The binder covered a mixed surface on its target, a nucleic acid-binding protein from Cyanobacteriota. Helices and a loop rich in alanine and proline formed a largely nonpolar patch, with a cluster of acidic residues beside it and arginines at the edges of the site.

Target sequence: MIVVSDTSPLCYLLLIEEIEVLPQLFNRVIIPPRVRDELLAPAAPLVVREWITQPPDWLEMQAITGEIDAALNQLDLGEQEAITLALQLKADLILLDDLAARRIATQFELEIVGLLGILGSAAEKRRIDFSTAIERLQQTTFRVSPKLIQSLLQQYQKDEQP

Starting binder sequence: GRVSVPYLSMVAFRVYRKLLRHAGDRRVRRAMRRIEEARRELERRPGSVPLEEAQERLRELDAYERLVR

In silico complex, binder last:
Amino acid sequence: MIVVSDTSPLCYLLLIEEIEVLPQLFNRVIIPPRVRDELLAPAAPLVVREWITQPPDWLEMQAITGEIDAALNQLDLGEQEAITLALQLKADLILLDDLAARRIATQFELEIVGLLGILGSAAEKRRIDFSTAIERLQQTTFRVSPKLIQSLLQQYQKDEQP
Amino acid sequence: GRVSVPYLSMVAFRVYRKLLRHAGDRRVRRAMRRIEEARRELERRPGSVPLEEAQERLRELDAYERLVR
């Protein structure tokens, strides 16, 4: 299975201390050098910058070859390269959260998973406590409607009710 | 109240990433350096900052983002 990631899902998973769900779900994740460079940027959160200096074995780096489609020009540079790489590799999944990036990736017929989808899959496989992960996520910039959060919590917590 | 440092860090990082593709513009490069300096200062702070300070930081970040909006 070929999985390519943008910067954002990696950052949020690190901030909520759930980065290890990625090898558990996907075994290997591929990023383009632009995404690595964004994770190393001086403006990136400290936990992110420290993590990427000693990348885990399951994180692979692969450069794009050829041109970036003009349809991608309005996206962040990491998103442009992640989508381009996913197209070139015929990736099974691309990990993306930004709405504009997801819309464009859909137009290219890529299969997309966002951060909530990653956490939902991990919770379904009993790899994480979904409510704890969401609690940590709500202390970040990640925006999810209260209604969607409540629905997902009920879906993954009903077997644990008194 | 107070605003968490991780929250402010992610806002700053998201703005910084939007500025990257416009780094040919001198005003944008200056904003990027300012964000980097502010991040280093914030990392020396435990956990959270007062709401007034957070609002000032967020207004500054919004102004930087408007450079390329």
């Amino acid at each position: 299975m070929i999985v390519v990631s943008d910067t954002s899902p990696l950052c949020y998973l690190l901030l909520i201390e759930e980065i290890e769900v990625l090898p558990q779900l996907f075994n290997r994740v591929i990023i383009p050098p632009r995404v690595r460079d964004e994770l190393l940027a001086p403006a990136a959160p400290l936990v992110v910058r420290e993590w990427i200096t000693q990348p885990p074995d399951w994180l692979e780096m692969q450069a794009i070859t050829g041109e970036i489609d003009a349809a991608l020009n309005q996206l962040d540079l990491g998103e442009q390269e992640a989508i381009t790489l996913a197209l070139q590799l015929k990736a099974d999944l691309i990990l993306l959260d930004d709405l504009a990036a997801r819309r464009i990736a859909t137009q290219f017929e890529l299969e997309i998973v966002g951060l909530l989808g990653i956490l939902g899959s991990a919770a379904e496989k009993r790899r994480i406590d979904f409510s704890t992960a969401i609690e940590r996520l709500q202390q970040t910039t990640f925006r999810v409607s209260p209604k969607l959060i409540q629905s997902l919590l009920q879906q993954y917590q009903k077997d644990e009710q008194p | 109240g107070r605003v968490s440092v991780p929250y402010l860090s992610m806002v700053a990082f998201r703005v910084y990433r939007k500025l990257l593709r416009h780094a040919g513009d001198r005003r944008v490069r200056r904003a990027m350096r300012r964000i980097e300096e502010a991040r280093r200062e914030l990392e020396r702070r435990p956990g959270s900052v007062p709401l007034e300070e957070a609002q000032e930081r967020l207004r500054e970040l919004d102004a930087y983002e408007r450079l390329v909006r």

The 69-residue minibinder laid its first helix across this surface, while its second helix met the target loop around Pro42 and Ala43. All structures and effects described here were computed, and none was confirmed by experiment. Every edit was made in the binder, and each mutant was built from and compared with the template, the best design up to that point.

## Mutant 1: Phe13 and Glu36

Phe13 to Ile was paired with Glu36 to Lys. In the first helix, Phe13 lay among the target's Thr7, Cys11, Glu38, Ala43, Ala44 and Pro45; in the second, Glu36 rested on target Pro42. Predicted binding was much weaker. No reliable binding arrangement emerged, perhaps because isoleucine could not fill the ring's space, although either edit may have been responsible.

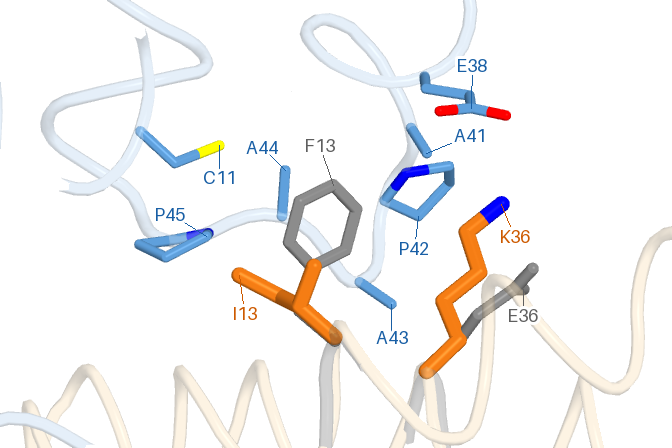
Phe13 to Ile and Glu36 to Lys, overlaid on the template's pose near target Cys11, Pro42 and Pro45, with old side chains gray, new ones orange and target residues blue. The close-ups each come from a single predicted structure, whose polar contacts are dashed; the text counts only contacts that most of the models share.

## Mutant 2: Phe13 and Glu36

Phe13 to Arg and Glu36 to Gln altered the same contacts with the nonpolar patch and target Pro42. The calculation strongly disfavored the pair and could not place the binder with confidence. Burying a charge at position 13 was a plausible cost, though it was not tested alone.

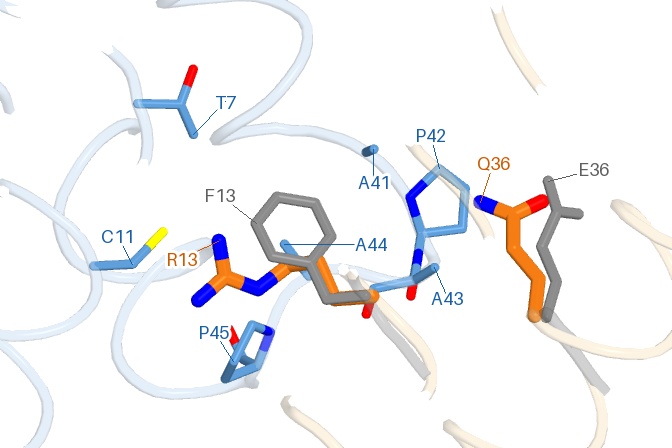
Phe13 to Arg and Glu36 to Gln, overlaid on the template's pose near target Thr7, Cys11 and Pro42.

## Mutant 3: Arg17

Arg17 to Glu reversed a first-helix charge that formed salt bridges with the target's Asp6, Glu38 and Asp76. The predicted effect was strongly negative. The binder had no dependable position, probably because the acidic cluster repelled the new carboxylate.

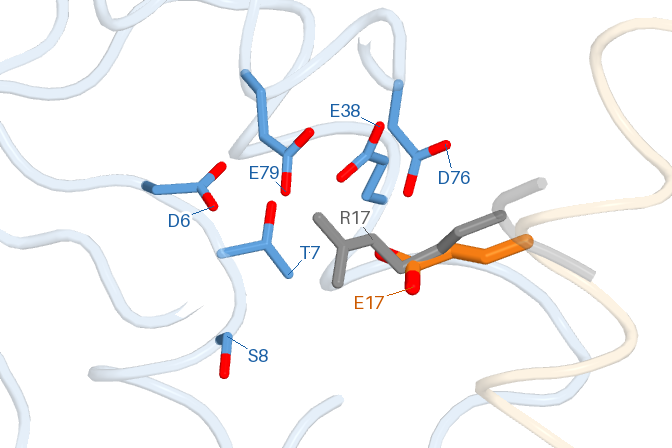
Arg17 to Glu, with target Asp6, Glu38 and Asp76.

## Mutant 4: Leu20, Ile35, Arg39 and Arg40

This mutant combined Leu20 to Tyr, Ile35 to Val, Arg39 to Glu and Arg40 to Gln. Arg39 hydrogen-bonded to the backbone of target Ala43 and Ala44. The others only grazed the target: Leu20 at Glu38 and Leu77, Ile35 at Ala43, and Arg40 at Pro42. The modelled interaction got much weaker. With the complex left uncertain, the loss could not be traced to one edit.

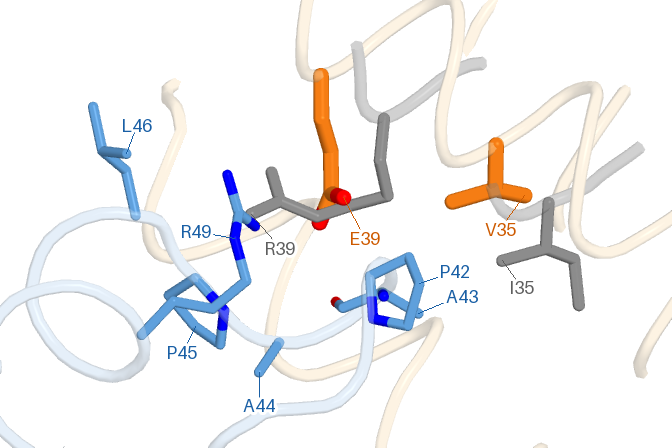
Arg39 to Glu and Ile35 to Val, overlaid on the template's pose near target Ala43, Ala44 and Arg49.

## Mutant 5: Met10 and Arg14

Met10 to Tyr and Arg14 to Gln changed the first helix. Met10 nestled against the target's Cys11, Tyr12, Leu15, Pro45 and Thr141, while Arg14 just reached target Tyr12 and Thr141. Together the edits were expected to hurt greatly, and they gave no trustworthy pose. A rigid ring may have fitted poorly where flexible methionine had lain, though the second edit could also have contributed.

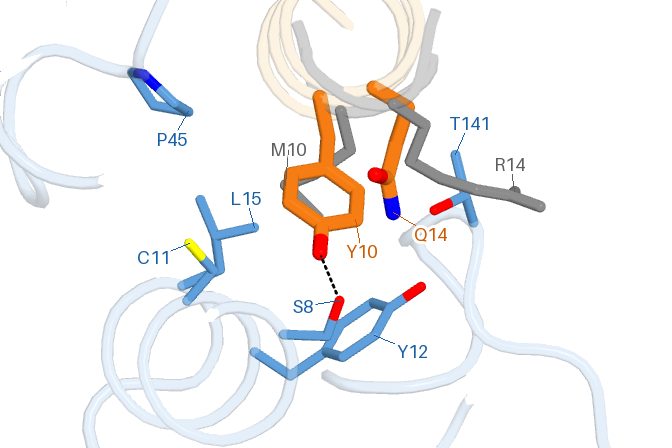
Met10 to Tyr and Arg14 to Gln, with target Tyr12, Leu15 and Thr141.

## Mutant 6: Tyr16

Tyr16 to Ile replaced a first-helix ring that leaned on target Ala43. Predicted binding became far weaker, and the binder's placement was unclear. The shorter, branched side chain probably could not cover the target loop as tyrosine had.

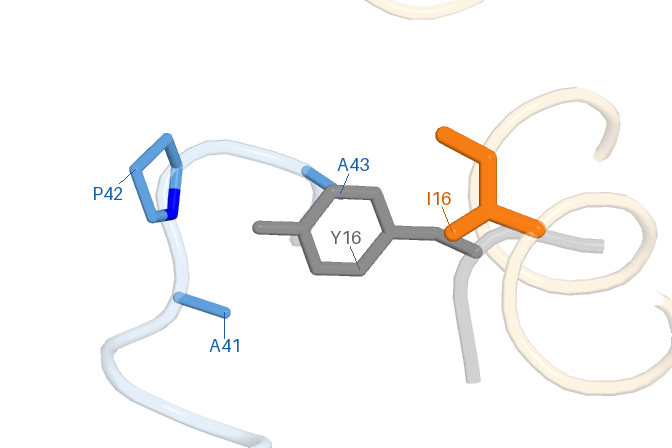
Tyr16 to Ile, with target Ala41, Pro42 and Ala43.

## Mutant 7: Arg39

Arg39 to Gln changed a second-helix residue that bonded to the backbone of target Ala43 and Ala44 and lay near target Arg49. The predicted effect was strongly positive, and this mutant became the template.

Gln39 kept the packing and hydrogen bond with target Ala43. The bond to target Ala44 disappeared, as did the salt bridge from binder Arg17 to target Asp6. Relief of repulsion from target Arg49 probably outweighed these losses, since a neutral amide can donate a hydrogen bond without bringing a positive charge.

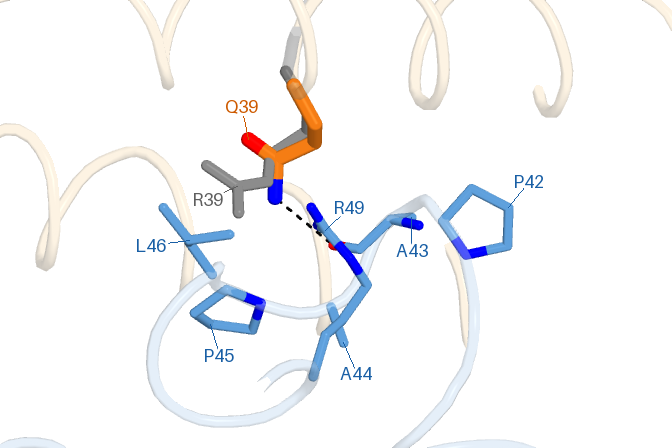
Arg39 to Gln, with target Ala43, Ala44 and Arg49.

## Mutant 8: Phe13, Arg17, Glu36 and Glu43

The edits were Phe13 to Thr, Arg17 to Gly, Glu36 to Ile and Glu43 to Val. On the target, Phe13 covered the nonpolar patch, Arg17 met Thr7 and Glu38, Glu36 touched Pro42, and Glu43 lay against Leu46 and paired with Arg49. The modelled interaction weakened sharply, leaving no convincing complex. The likely cause was the removal of packing and charge pairing at once.

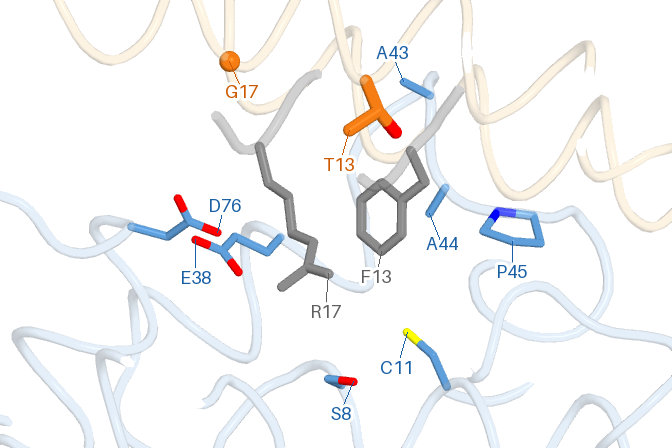
Phe13 to Thr and Arg17 to Gly, overlaid on the template's pose near target Cys11, Glu38 and Pro45.

## Mutant 9: Arg14 and Lys18

Arg14 to Tyr and Lys18 to Tyr replaced first-helix residues that brushed the target, the former at Tyr12 and Thr141 and the latter at Asp76. The pair was heavily disfavored by the calculation. Neither tyrosine made a lasting contact, and the loss of such light contacts did not explain so large an effect.

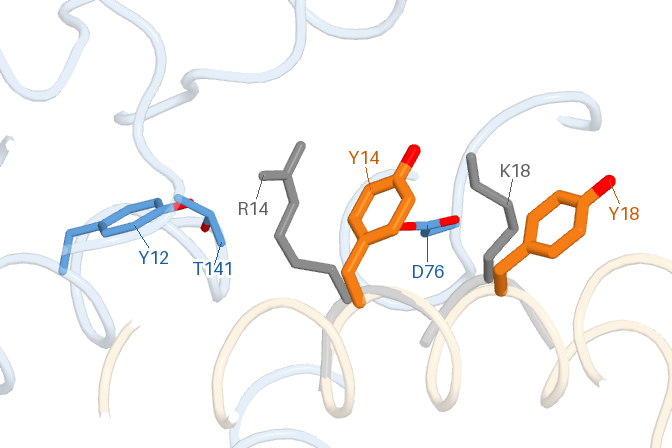
Arg14 to Tyr and Lys18 to Tyr, with target Tyr12, Asp76 and Thr141.

## Mutant 10: Leu20 and Glu43

Leu20 to Glu was combined with Glu43 to Asp. Leu20, ending the first helix, lay against target Glu38, while Glu43 in the second met target Leu46 and Arg49. Predicted binding was stronger, and both edits entered the template.

Glu20 formed a salt bridge with target Arg34 and touched target Leu77, despite the nearby negative charge of target Glu38. Asp43 kept its predecessor's partners. Binder Arg21 gained a hydrogen bond to the backbone of target Asn73, while binder Gln39 lost its bond to target Ala43. The new salt bridge may have helped, but this mutant did not separate the edits.

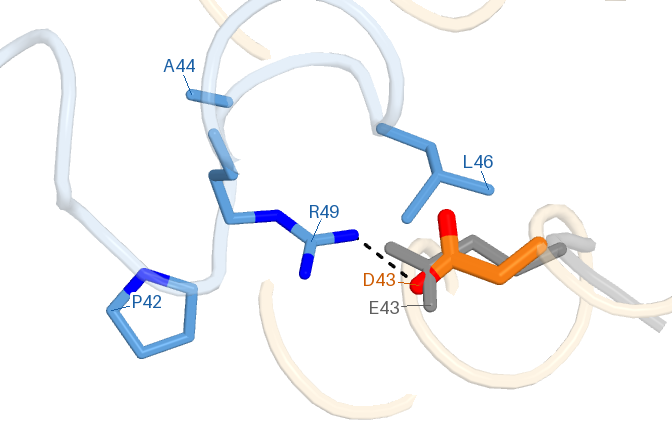
Glu43 to Asp, with target Leu46 and Arg49.

## Mutant 11: Val3, Pro6, Met32 and Arg57

Val3 to Ile, Pro6 to Gln, Met32 to Arg and Arg57 to Tyr came together. Only Pro6, early in the first helix, reached the target, lightly touching its Leu15. The modelled interaction got stronger, and all four edits were carried forward.

Gln6 now packed against target Leu15, while the other three still made no consistent contact. Binder Tyr16 also gained packing with target Ala41, and binder Arg21 a salt bridge with target Asp76. The helix may have settled more snugly, but no single edit could be credited.

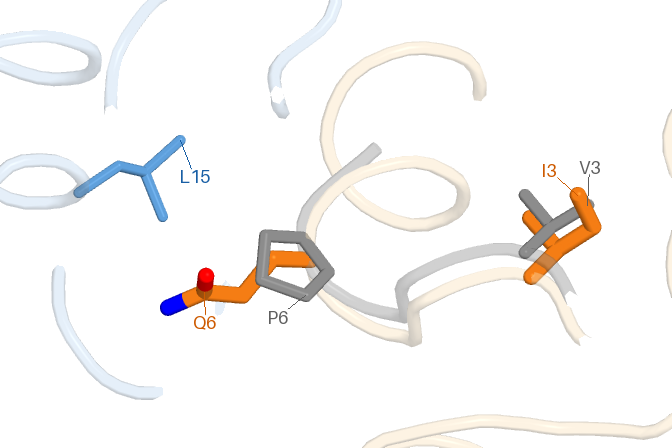
Pro6 to Gln and Val3 to Ile, with target Leu15.

## Mutant 12: Glu20

Glu20 to Arg reversed the charge paired with target Arg34. The predicted effect was negative. Arg20 still touched target Leu77 but now faced target Arg34 with a like charge, and binder Arg21 lost its bridge to target Asp76. This suggested that complementing the target's Arg34 mattered more here than complementing its Glu38.

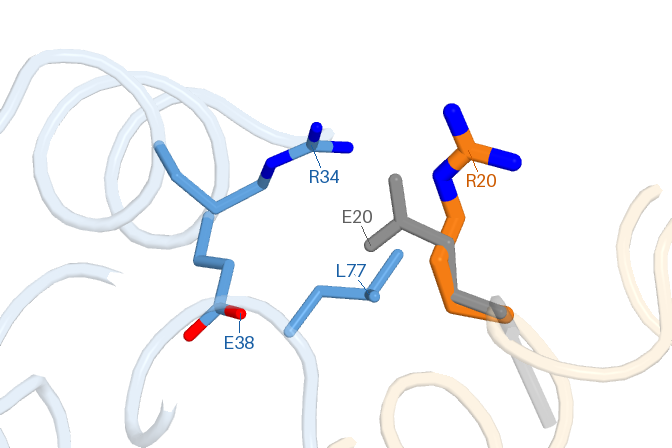
Glu20 to Arg, with target Arg34, Glu38 and Leu77.

## Mutant 13: Lys18

Lys18 to His changed a residue in glancing contact with target Asp76. Predicted binding was essentially unchanged, so the template kept lysine. His18 hydrogen-bonded to that aspartate, but such a bond may gain little when it replaces bonds to water.

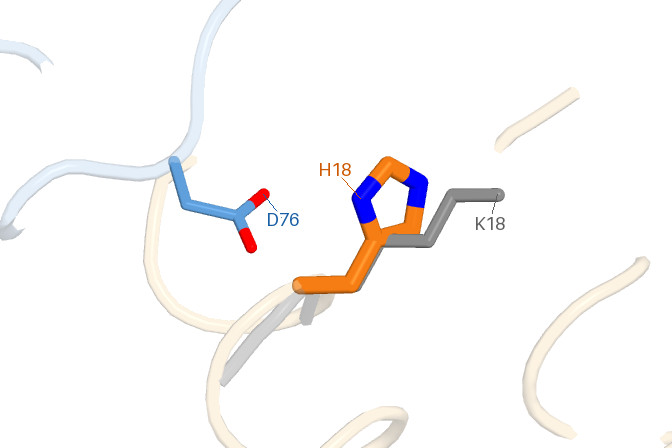
Lys18 to His, with target Asp76.

## Mutant 14: Glu36

Glu36 to Leu made the side chain resting on target Pro42 nonpolar. The edit was expected to hurt. Leu36 touched both Pro42 and Ala43 of the target, yet binder Tyr16 lost contact with target Ala41, and binder Asp43 with target Leu46. The local gain apparently disturbed the fit on either side.

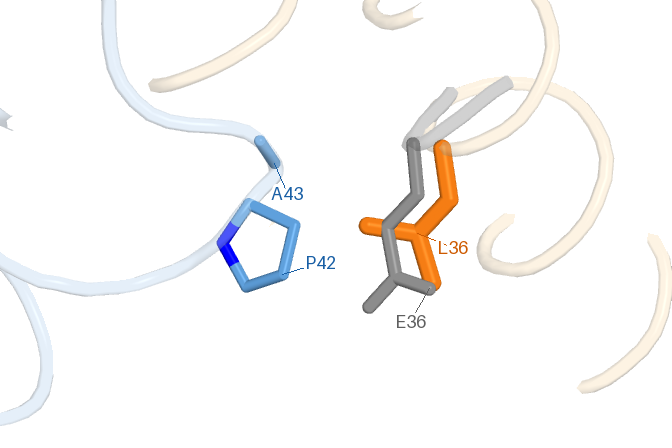
Glu36 to Leu, with target Pro42 and Ala43.

## Mutant 15: Glu20 and Asp43

Glu20 to Arg and Asp43 to Glu changed the partners of target Arg34 and Arg49, respectively. The modelled interaction became much weaker.

Arg20 again sat near target Arg34, Glu43 retained target Leu46 and Arg49, and binder Arg17 exchanged packing against target Glu38 for a salt bridge. Because the loss exceeded that from Glu20 to Arg alone, the shorter aspartate appeared preferable at position 43, at least alongside Arg20. The contacts did not show why.

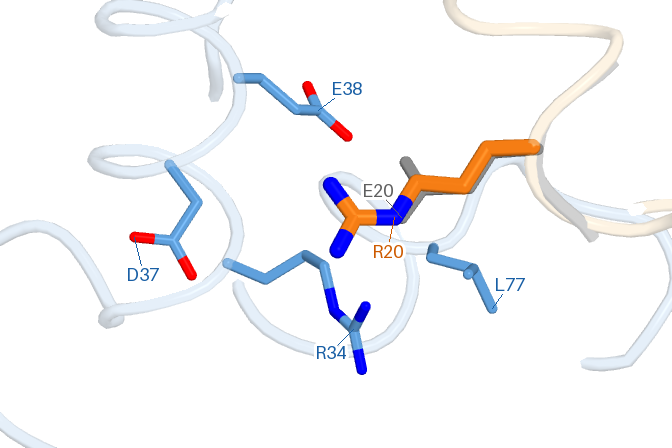
Glu20 to Arg, with target Arg34, Asp37, Glu38 and Leu77.

## Mutant 16: Ser9

Ser9 to Glu enlarged a first-helix residue lying against target Pro45. The predicted effect was neutral, and serine stayed. Glu9 kept that contact. Among other shifts, the binder gained hydrogen bonds to the backbone of target Leu15 and Gln139, while its Gln6, Tyr7 and Met10 lost some packing. These changes may have cancelled out.

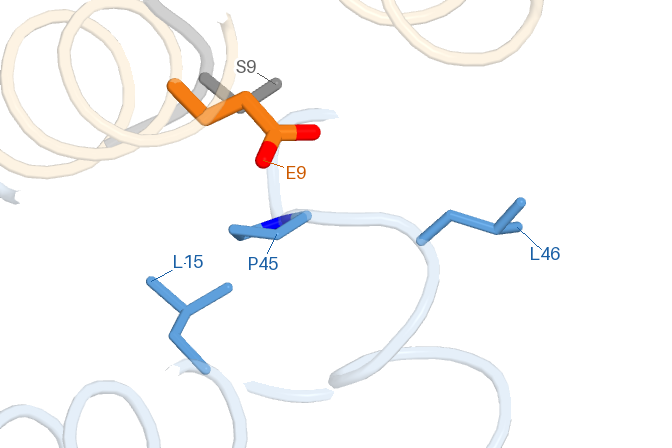
Ser9 to Glu, with target Leu15, Pro45 and Leu46.

## Mutant 17: Glu36

Glu36 to Phe put an aromatic ring at the contact with target Pro42. The calculation disfavored it strongly. Phe36 still met the proline, but binder Asp43 lost its packing against target Leu46, as it had with leucine at position 36. Bulky nonpolar residues here may have shifted the second helix.

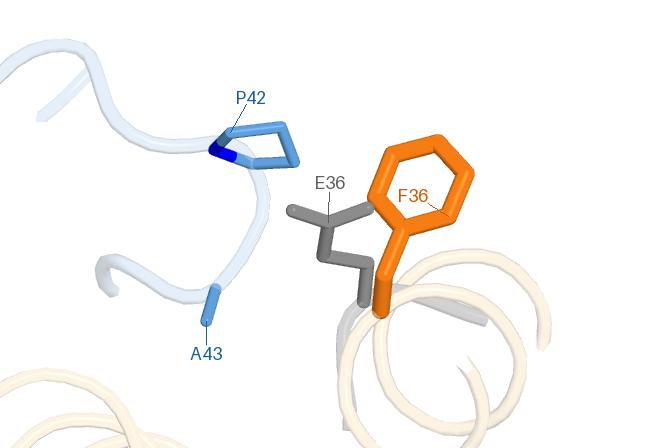
Glu36 to Phe, with target Pro42 and Ala43.

## The final design and the target's preferences

The best design overall was mutant 11, with much stronger predicted binding than the start and a confidently modelled interface. It carried Val3 to Ile, Pro6 to Gln, Leu20 to Glu, Met32 to Arg, Arg39 to Gln, Glu43 to Asp and Arg57 to Tyr.

Final binder sequence: GRISVQYLSMVAFRVYRKLERHAGDRRVRRARRRIEEAQRELDRRPGSVPLEEAQEYLRELDAYERLVR

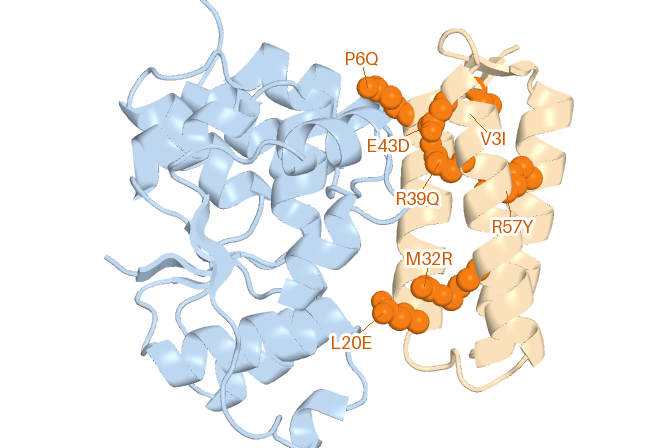
The whole final complex, with the target pale blue, the binder pale orange and side chains that differ from the start as orange spheres.

The predictions favored a first helix that covered the nonpolar patch with flexible Met10 and aromatic Phe13 and Tyr16, and presented Arg17 to the acidic cluster. Single edits supported keeping Tyr16 and Arg17, whereas the case for Met10 and Phe13 rested on their contacts and on combined edits. Binder Gln6 against target Leu15 and binder Arg21 against target Asp76 extended this face, though neither was tested alone.

Around that core, the calculation favored complementing the target's arginines: glutamate at binder position 20 for Arg34, and neutral glutamine at 39 with an acid, probably aspartate, at 43 for Arg49. It also preferred keeping glutamate at 36. The binder changes to avoid, by these predictions, were an acid at 17, arginine at 20 or 39, isoleucine at 16, large nonpolar residues at 36, and tyrosines at 14 and 18 together.